Designing a minibinder against a DUF3870 domain

A tyrosine stands on one strand of this target, the only aromatic residue in a site otherwise made largely of small, aliphatic and charged side chains. The target is a DUF3870 domain-containing protein from Actinomycetes, and the binder is a helical protein of 87 residues. Every structure and binding effect here is computed, so however plausible, none is a measurement.

The target sequence is: MYGDDRIQQVLRNPRVVLVSGYARLPDSVASHSQYQRLGVVLAVDTADGRVVAADTTLLTELARDFFRALVEGESVTEDVAELVRRVQTRYAGQSGAALTTALRRCLETYVQLREGDQLPADPGVGQEARP

The starting binder is: NIKKKLKKLIKELKKRIKEELEEAAEEGITGGRAKILANAVEDADEMEEEAAESDGEEAERILKFIYDNLRFQLELFLNRIKRKRAQ

The predicted pose of the binder on its target:
């Protein structure tokens, strides 16, 4: 397993943040759950809002690789709805609604991070012009 | 066996994350990154239910996903907090 190697590569880039999103869609059978839960994780370079790595809990390697191909390299700062629609359009199936919901939550979390909680600026150097 | 090992690691990691979030909150460190980390723990609980209802190899894959995400989220959080604490 080389997931730790991939994670270490992402950790070496100090601009990268990891955002996750989980979807839990209603299940109509109380005694027998239908699995409508999917996890999505995006590693995003905060310098340009570009996806540098992605992973999901989709069950097959083909589905996971397909998702990665759809989102890696794409910007999440310009058109969130387009990225979600691309995944929704290209991944037709029962898990597709959960997948796109989880992706949308990743993107919303990233927007919240950018708008509400940025990395602290260096307070002593280059910032003294602002009292 | 691997499944049980991953479950133990996830449990220990969630406990450590909760302790780190409590310590950070005592220092006044709250906000988006702390909330993201806390939400990751809650999402892990939901995904552990999915793993418990899945067959062996798929359950392992889901548990590995949970473990990797929590560990990476914690490491990013701690790296940021270390910079603030060194100030």
């Amino acid at each position: 397993m080389y997931g730790d190697d991939r994670i270490q590569q992402v950790l070496r880039n100090p601009r990268v943040v990891l955002v996750s999103g989980y979807a839990r869609l209603p299940d109509s059978v109380a005694s027998h759950s239908q699995y409508q839960r999917l996890g999505v994780v995006l590693a995003v370079d905060t310098a340009d809002g570009r996806v540098v790595a992605a992973d999901t809990t989709l069950l097959t390697e083909l589905a996971r690789d397909f998702f990665r191909a759809l989102v890696e390299g794409e910007s999440v700062t310009e058109d969130v709805a387009e990225l979600v629609r691309r995944v929704q359009t290209r991944y037709a199936g029962q898990s597709g609604a959960a997948l796109t919901t989880a992706l949308r939550r990743c993107l919303e979390t990233y927007v919240q991070l950018r708008e509400g909680d940025q990395l602290p600026a260096d307070p002593g150097v280059g910032q003294e012009a602002r009292p | 066996n691997i499944k049980k090992k991953l479950k133990k690691l996830i449990k220990e990691l969630k406990k450590r994350i909760k302790e780190e979030l409590e310590e950070a909150a005592e220092e006044g460190i709250t906000g988006g990154r702390a909330k993201i980390l806390a939400n990751a723990v809650e999402d892990a609980d939901e995904m552990e239910e999915e793993a418990a209802e899945s067959d062996g190899e798929e359950a392992e894959r889901i548990l590995k996903f949970i473990y990797d995400n929590l560990r990476f989220q914690l490491e990013l959080f701690l790296n940021r907090i270390k910079r603030k604490r060194a100030q």

The binder's second helix runs past that tyrosine, Y22, and reaches the target's T109 and L113. Its third helix lies across the target's strands, from L59 at one end to I7 and L11 at the other. Each variant is compared with the parent, the best design so far, and every change is in the binder.

We begin with F72I, on the third helix, where the phenylalanine rests against the target's I7, L11 and L18. When it is introduced, the predicted complex is about as tight as before, so the parent stays. Isoleucine keeps I7 and L18 and lets go of L11. This greasy patch apparently does not require an aromatic ring.

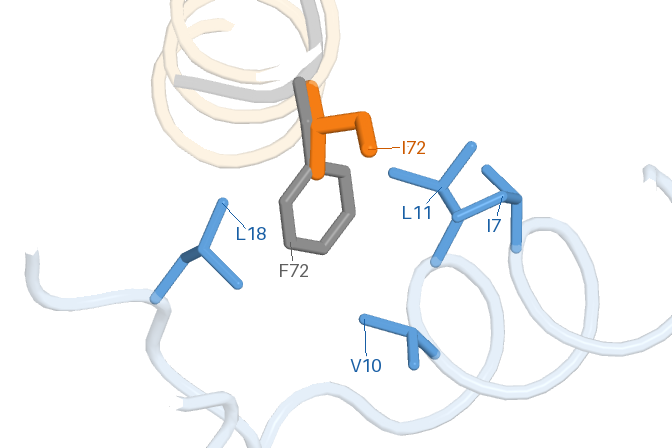
F72I beside the target's I7, V10, L11 and L18, with the old side chain gray, the new one orange and target residues blue. Throughout, dashed lines are the polar contacts of just the one model drawn; the text counts only contacts that most of the models share.

Next come K64F, F65N and Q73W. The binder's K64 has no steady partner, F65 covers the target's G39 to V41 and D55 to T57, and Q73 touches the target's L18 and hydrogen bonds to its backbone. Introduce all three and what you get is a decline in predicted binding. The variant has no reliable pose. Trading a broad ring for a small amide at 65 is a plausible cause, but the changes cannot be separated.

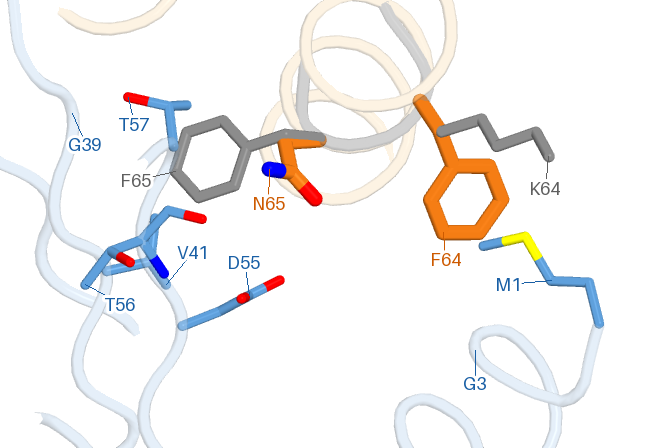
F65N and K64F, overlaid on the parent's pose, near the target's G39, V41 and D55 to T57.

I36Q, E50D and E53D all lie on the second helix. I36 leans on the target's T109 and L113, E50 lies against its R37, and E53 makes no lasting contact. Placed in the parent, these changes shift predicted binding unfavorably. The binder's position is uncertain, so we can only speculate: glutamine brings polarity to a hydrophobic contact, and aspartate supports a helix less well than glutamate.

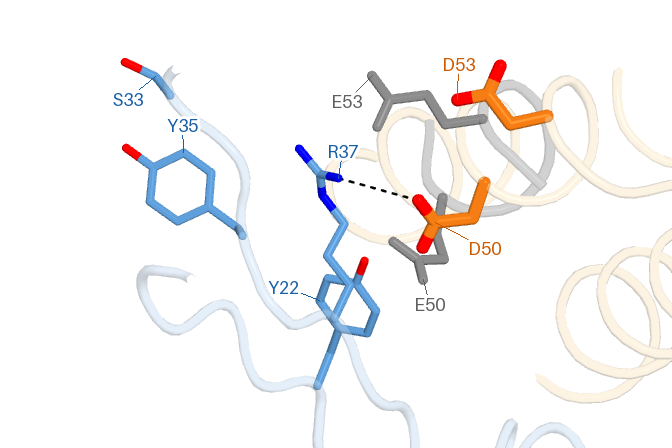
E50D and E53D with the target's Y22, S33, Y35 and R37.

Now pair E53R, which reverses the charge of that unengaged glutamate, with F72V, which shrinks the residue facing the target's I7, L11 and L18. Modeling suggests that binding is essentially unchanged, and the parent is retained. The result fits a tolerance for smaller hydrophobic residues at 72, though without a trustworthy pose the evidence is weak.

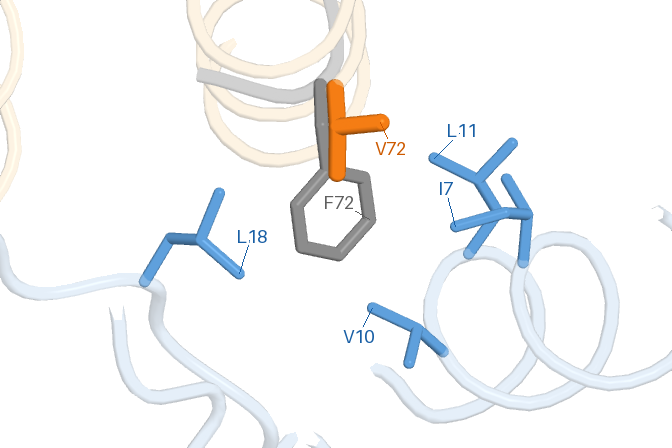
F72V with the target's I7, V10, L11 and L18.

E46Y replaces a second-helix residue with no steady contact, while F65M replaces the ring over the target's V41 and D55 to T57. Together they hurt predicted binding, and no dependable pose emerges. Methionine is hydrophobic but flexible and may substitute poorly for a flat ring, although the new tyrosine could also be responsible.

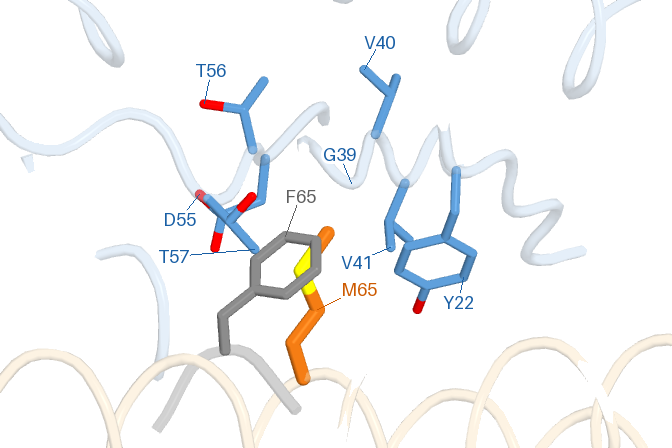
F65M among the target's Y22, G39 to V41 and D55 to T57.

Consider N39K, Q73F and R80Y. Of the old residues only Q73 is consistently engaged, at the target's L18. The predicted interface is far better than the parent's, and this variant becomes the new parent. F73 gives up the backbone hydrogen bond but spreads over the target's L18, V19, S20 and V41. The binder's K39 hydrogen bonds to the backbone of the target's S20, while Y80 finds no regular partner. The binder's N69 also gains a hydrogen bond to the target's D55, and F72 leaves L18. Burying a ring against the strands is an attractive explanation, but the credit belongs to the group.

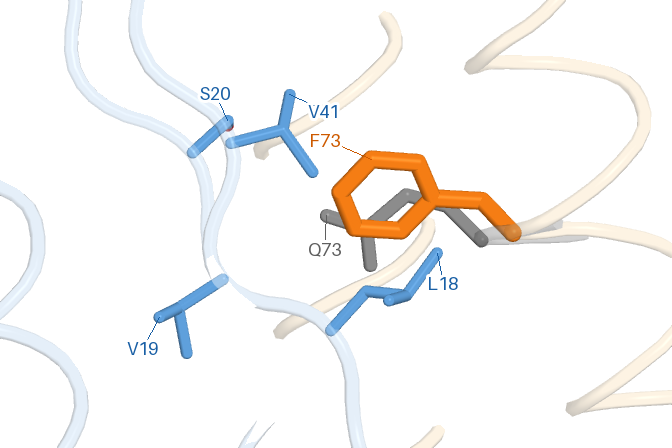
Q73F with the target's L18, V19, S20 and V41.

F72Y adds a hydroxyl to the ring beside the target's I7 and L11, and F73D puts a carboxylate in place of the ring on its strands. With both introduced, the modeled complex is much weaker. Y72 keeps the same neighbors, but D73 reaches only L18. The hydrogen bonds from the binder's K39 and N69 disappear, though R61 gains one to the backbone of the target's L59. Position 73 is the likelier culprit, since a short charged side chain covers little of that nonpolar surface.

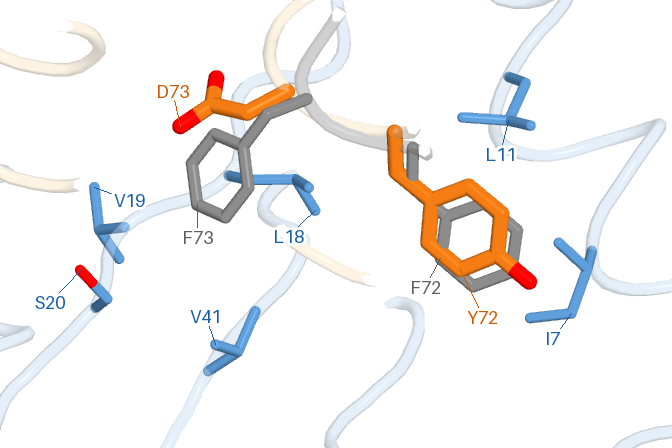
F72Y and F73D with the target's I7, L11, L18 to S20 and V41.

F65D and N69H sit one helical turn apart. F65 covers the target's G39, V41 and D55 to T57, and N69 touches V41 and hydrogen bonds to D55. Make both changes and you get a steep decline in predicted binding. No pose can be assigned with confidence. Aspartate at 65 would remove the ring and put negative charge near the target's D55, so we cannot judge the histidine from this variant.

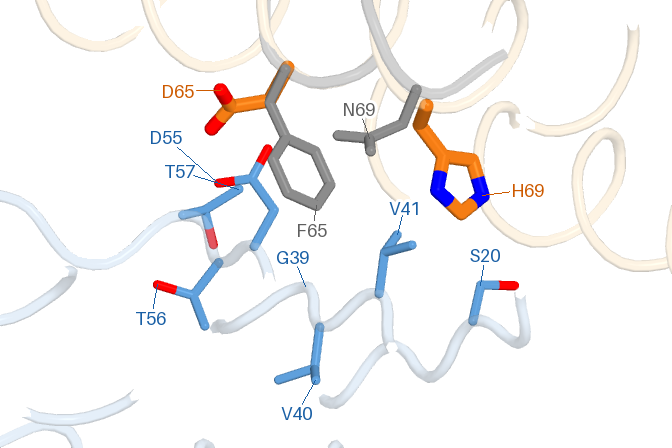
F65D and N69H, overlaid on the parent's pose, near the target's S20, V41 and D55 to T57.

K35R keeps a positive charge on the second helix, where the lysine touches and hydrogen bonds to the target's Q118. In the parent, it shifts predicted binding very unfavorably. Arginine loses Q118 and only grazes the target's L113 and G116. Its broader tip may fit poorly, but these contacts hardly explain so large an effect.

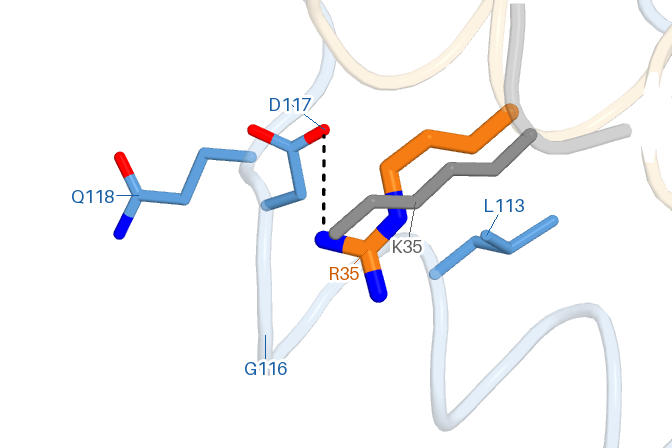
K35R with the target's L113, G116, D117 and Q118.

Now combine I36V with N69H. In this parent I36 meets the target's V17, V19 and L113, and N69 still meets V41 and D55. The modeled complex suggests tighter binding, and both changes are carried forward. V36 retains only L113. H69 keeps V41 and the hydrogen bond to D55, and now also lies against that aspartate, while the binder's E46 gains a salt bridge to the target's R24. Histidine may help by offering a ring and a hydrogen bond together, though neither change is tested alone. Its acceptance here points toward F65D as the trouble in the earlier pairing.

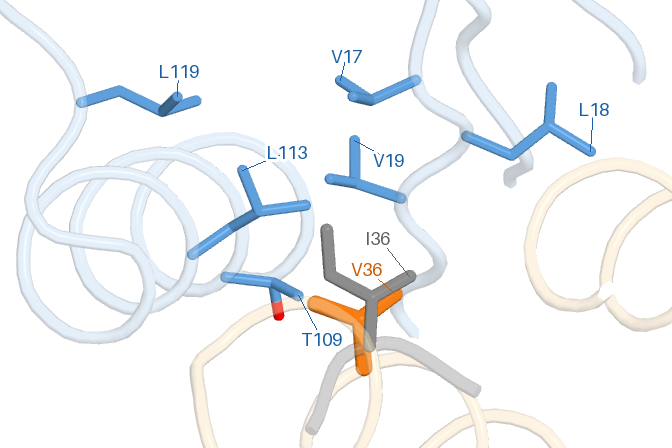
I36V with the target's V17, V19, T109 and L113.

Take E50D, R61H and F73M. E50 hydrogen bonds to the target's Y22 and touches R37. R61 hydrogen bonds to the backbone of the target's T57 and L58 and rests on L59, close to its positively charged R64. F73 spans the strands. These changes hurt predicted binding badly. Yet D50 keeps its hydrogen bond and adds a salt bridge to R37, and H61 keeps both backbone bonds. M73, however, touches only L18, and the binder loses the D43 hydrogen bond to the target's S20 and the E46 salt bridge. Lost coverage at 73 may outweigh the gains.

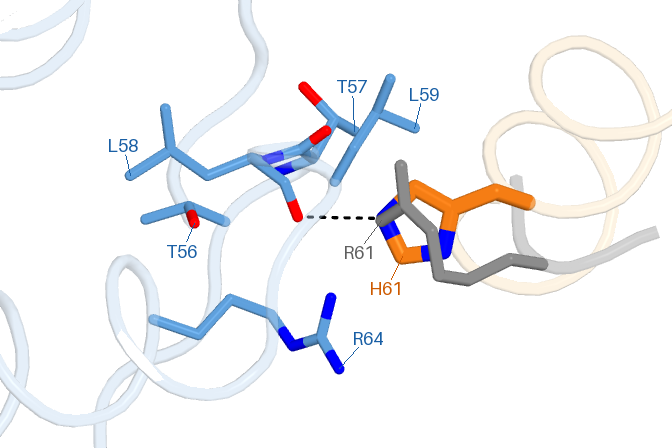
R61H with the target's T56 to L59 and R64.

D43N, R61H and F73L alter the same arginine and phenylalanine, plus an aspartate that hydrogen bonds to the target's S20 and touches Y22. The predicted interface is far worse than the parent's. N43 stays on Y22 but loses S20, H61 keeps its backbone bond to L58 but not to T57, and L73 reaches only L18. Hydrophobicity alone seems insufficient at 73, although the accompanying changes share the suspicion.

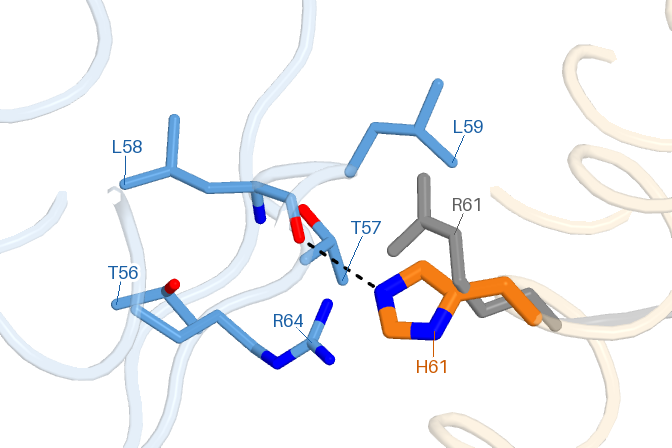
R61H beside the target's T57, L58, L59 and R64.

Next are M47V, F73L and L76R. M47 rests on the target's Y22, F73 on L18 to S20 and V41, and L76 on L11, V17 and L18. When they are introduced, the predicted complex is much weaker. V47 keeps Y22 and adds R37, L73 again holds only L18, and R76 hydrogen bonds to the backbone of the target's L11, N13, P14 and V16. The binder shifts, and its E46 and E50 form new salt bridges. These polar gains apparently fail to repay the lost hydrophobic contact.

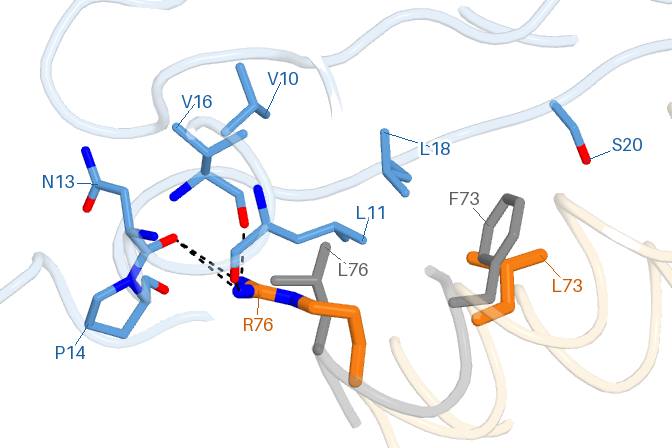
L76R and F73L with the target's L11, N13, P14, V16, L18 and S20.

R61F alone replaces the arginine that bonds to the backbone of the target's T57 and L58, beside L59 and R64. Introduce it and you get an improvement in predicted binding, making this the parent. The hydrogen bonds go, but the ring settles against T57, L59 and R64, and the binder's V36 picks up the target's V19. Added nonpolar contact and relief of charge repulsion probably both contribute. Histidine also removed the repulsion, but always in variants lacking F73, which may have masked any benefit.

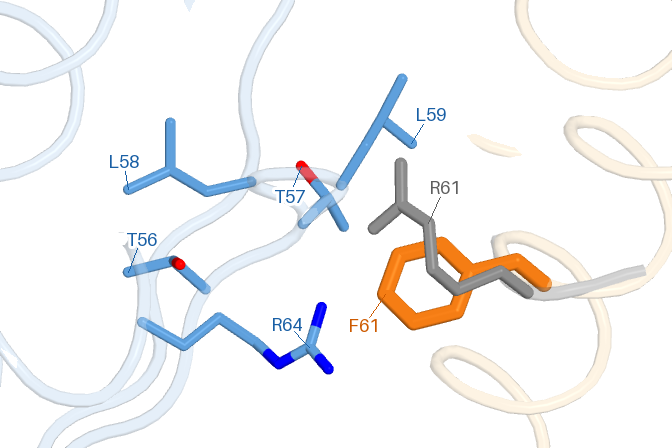
R61F with the target's T56 to L59 and R64.

Consider G32R, R33M and E75I. G32 just brushes the target's Q112, L113, G116 and D117, R33 hydrogen bonds to the backbone of its P14 and touches V17, and E75 lies against its L11. Placed in the parent, they shift predicted binding sharply for the worse, and the pose is unresolved. Arginine may not fit where glycine allowed a close approach, and methionine cannot replace the hydrogen bond at 33, but neither explanation is isolated.

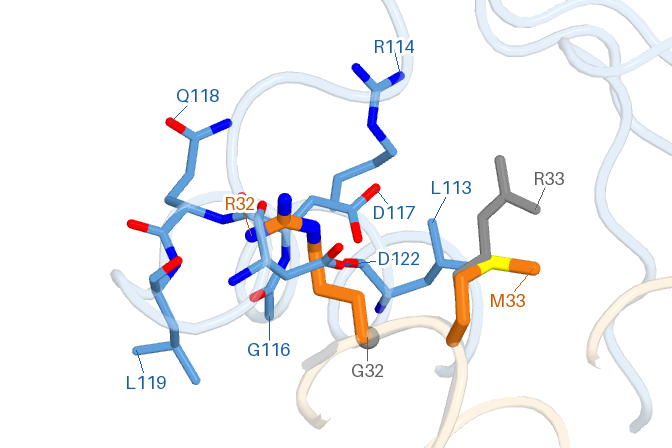
G32R and R33M, overlaid on the parent's pose, near the target's L113 and G116 to L119.

E50N neutralizes the glutamate that hydrogen bonds to the target's Y22 and touches R37. The modeled complex suggests no real change in binding, so the parent stands. Asparagine stays against R37 and loses the bond to Y22. Neither that bond nor the negative charge appears essential.

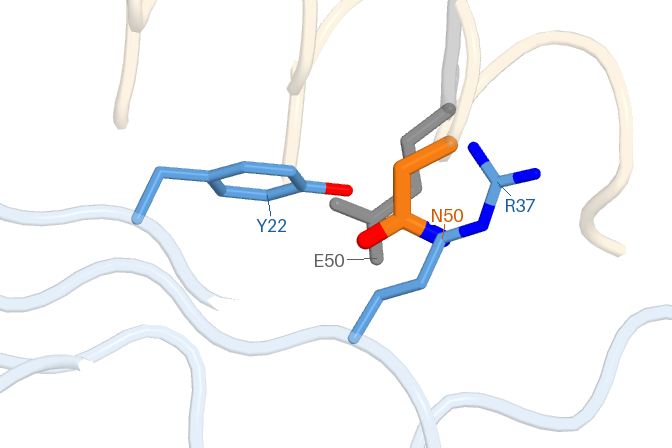
E50N with the target's Y22 and R37.

F65K replaces the ring lying on the target's V41, D55, T56 and T57. On its own, it hurts predicted binding. Lysine forms a salt bridge with D55, but abandons the other neighbors and approaches the target's positive R64 and R68. The salt bridge probably cannot cover those costs, and the result supports the suspicion that losing F65 harmed the earlier variants too.

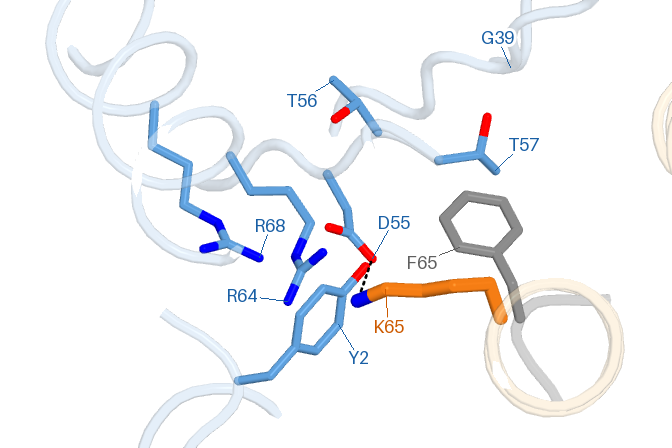
F65K with the target's D55 to T57, R64 and R68.

The best design overall carries I36V, N39K, R61F, N69H, Q73F and R80Y. It is predicted to bind far better than the starting binder, with a confidently modeled interface.

Its sequence is: NIKKKLKKLIKELKKRIKEELEEAAEEGITGGRAKVLAKAVEDADEMEEEAAESDGEEAEFILKFIYDHLRFFLELFLNYIKRKRAQ

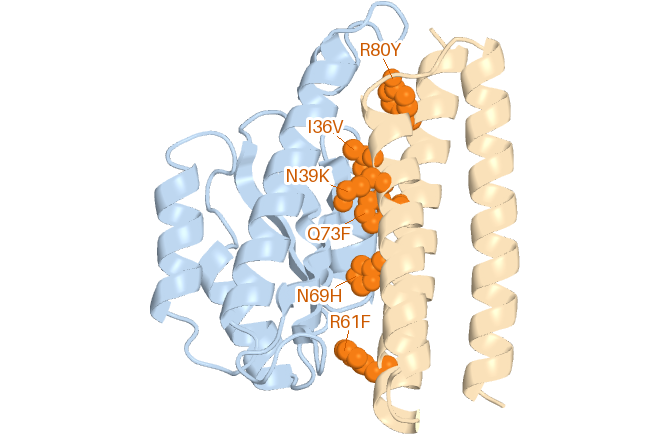
The whole final complex, with the target pale blue, the binder pale orange and side chains that differ from the start as orange spheres.

The predictions favor a row of rings along the binder's third helix: phenylalanine at 61 against the target's L59 and R64, at 65 over V41 and D55 to T57, and at 73 across L18 to S20. Single changes support the first two, while the case for 73 rests on combined changes. Between them, histidine at 69 suits the target's D55. Position 72 accepts a smaller hydrophobic residue, and leucine at 76 fits the target's L11, V17 and L18.

On the second helix, the predictions favor a compact hydrophobic residue at 36 and hydrogen bonds to the target's S20 from 39 and 43, while 50 tolerates a neutral amide. It seems prudent to keep the binder's G32, R33 and K35. Avoid positive charge near the target's R64, avoid replacing the rings at 65 and 73 with flexible or polar side chains, and distrust a new salt bridge or hydrogen bond that costs broad nonpolar contact.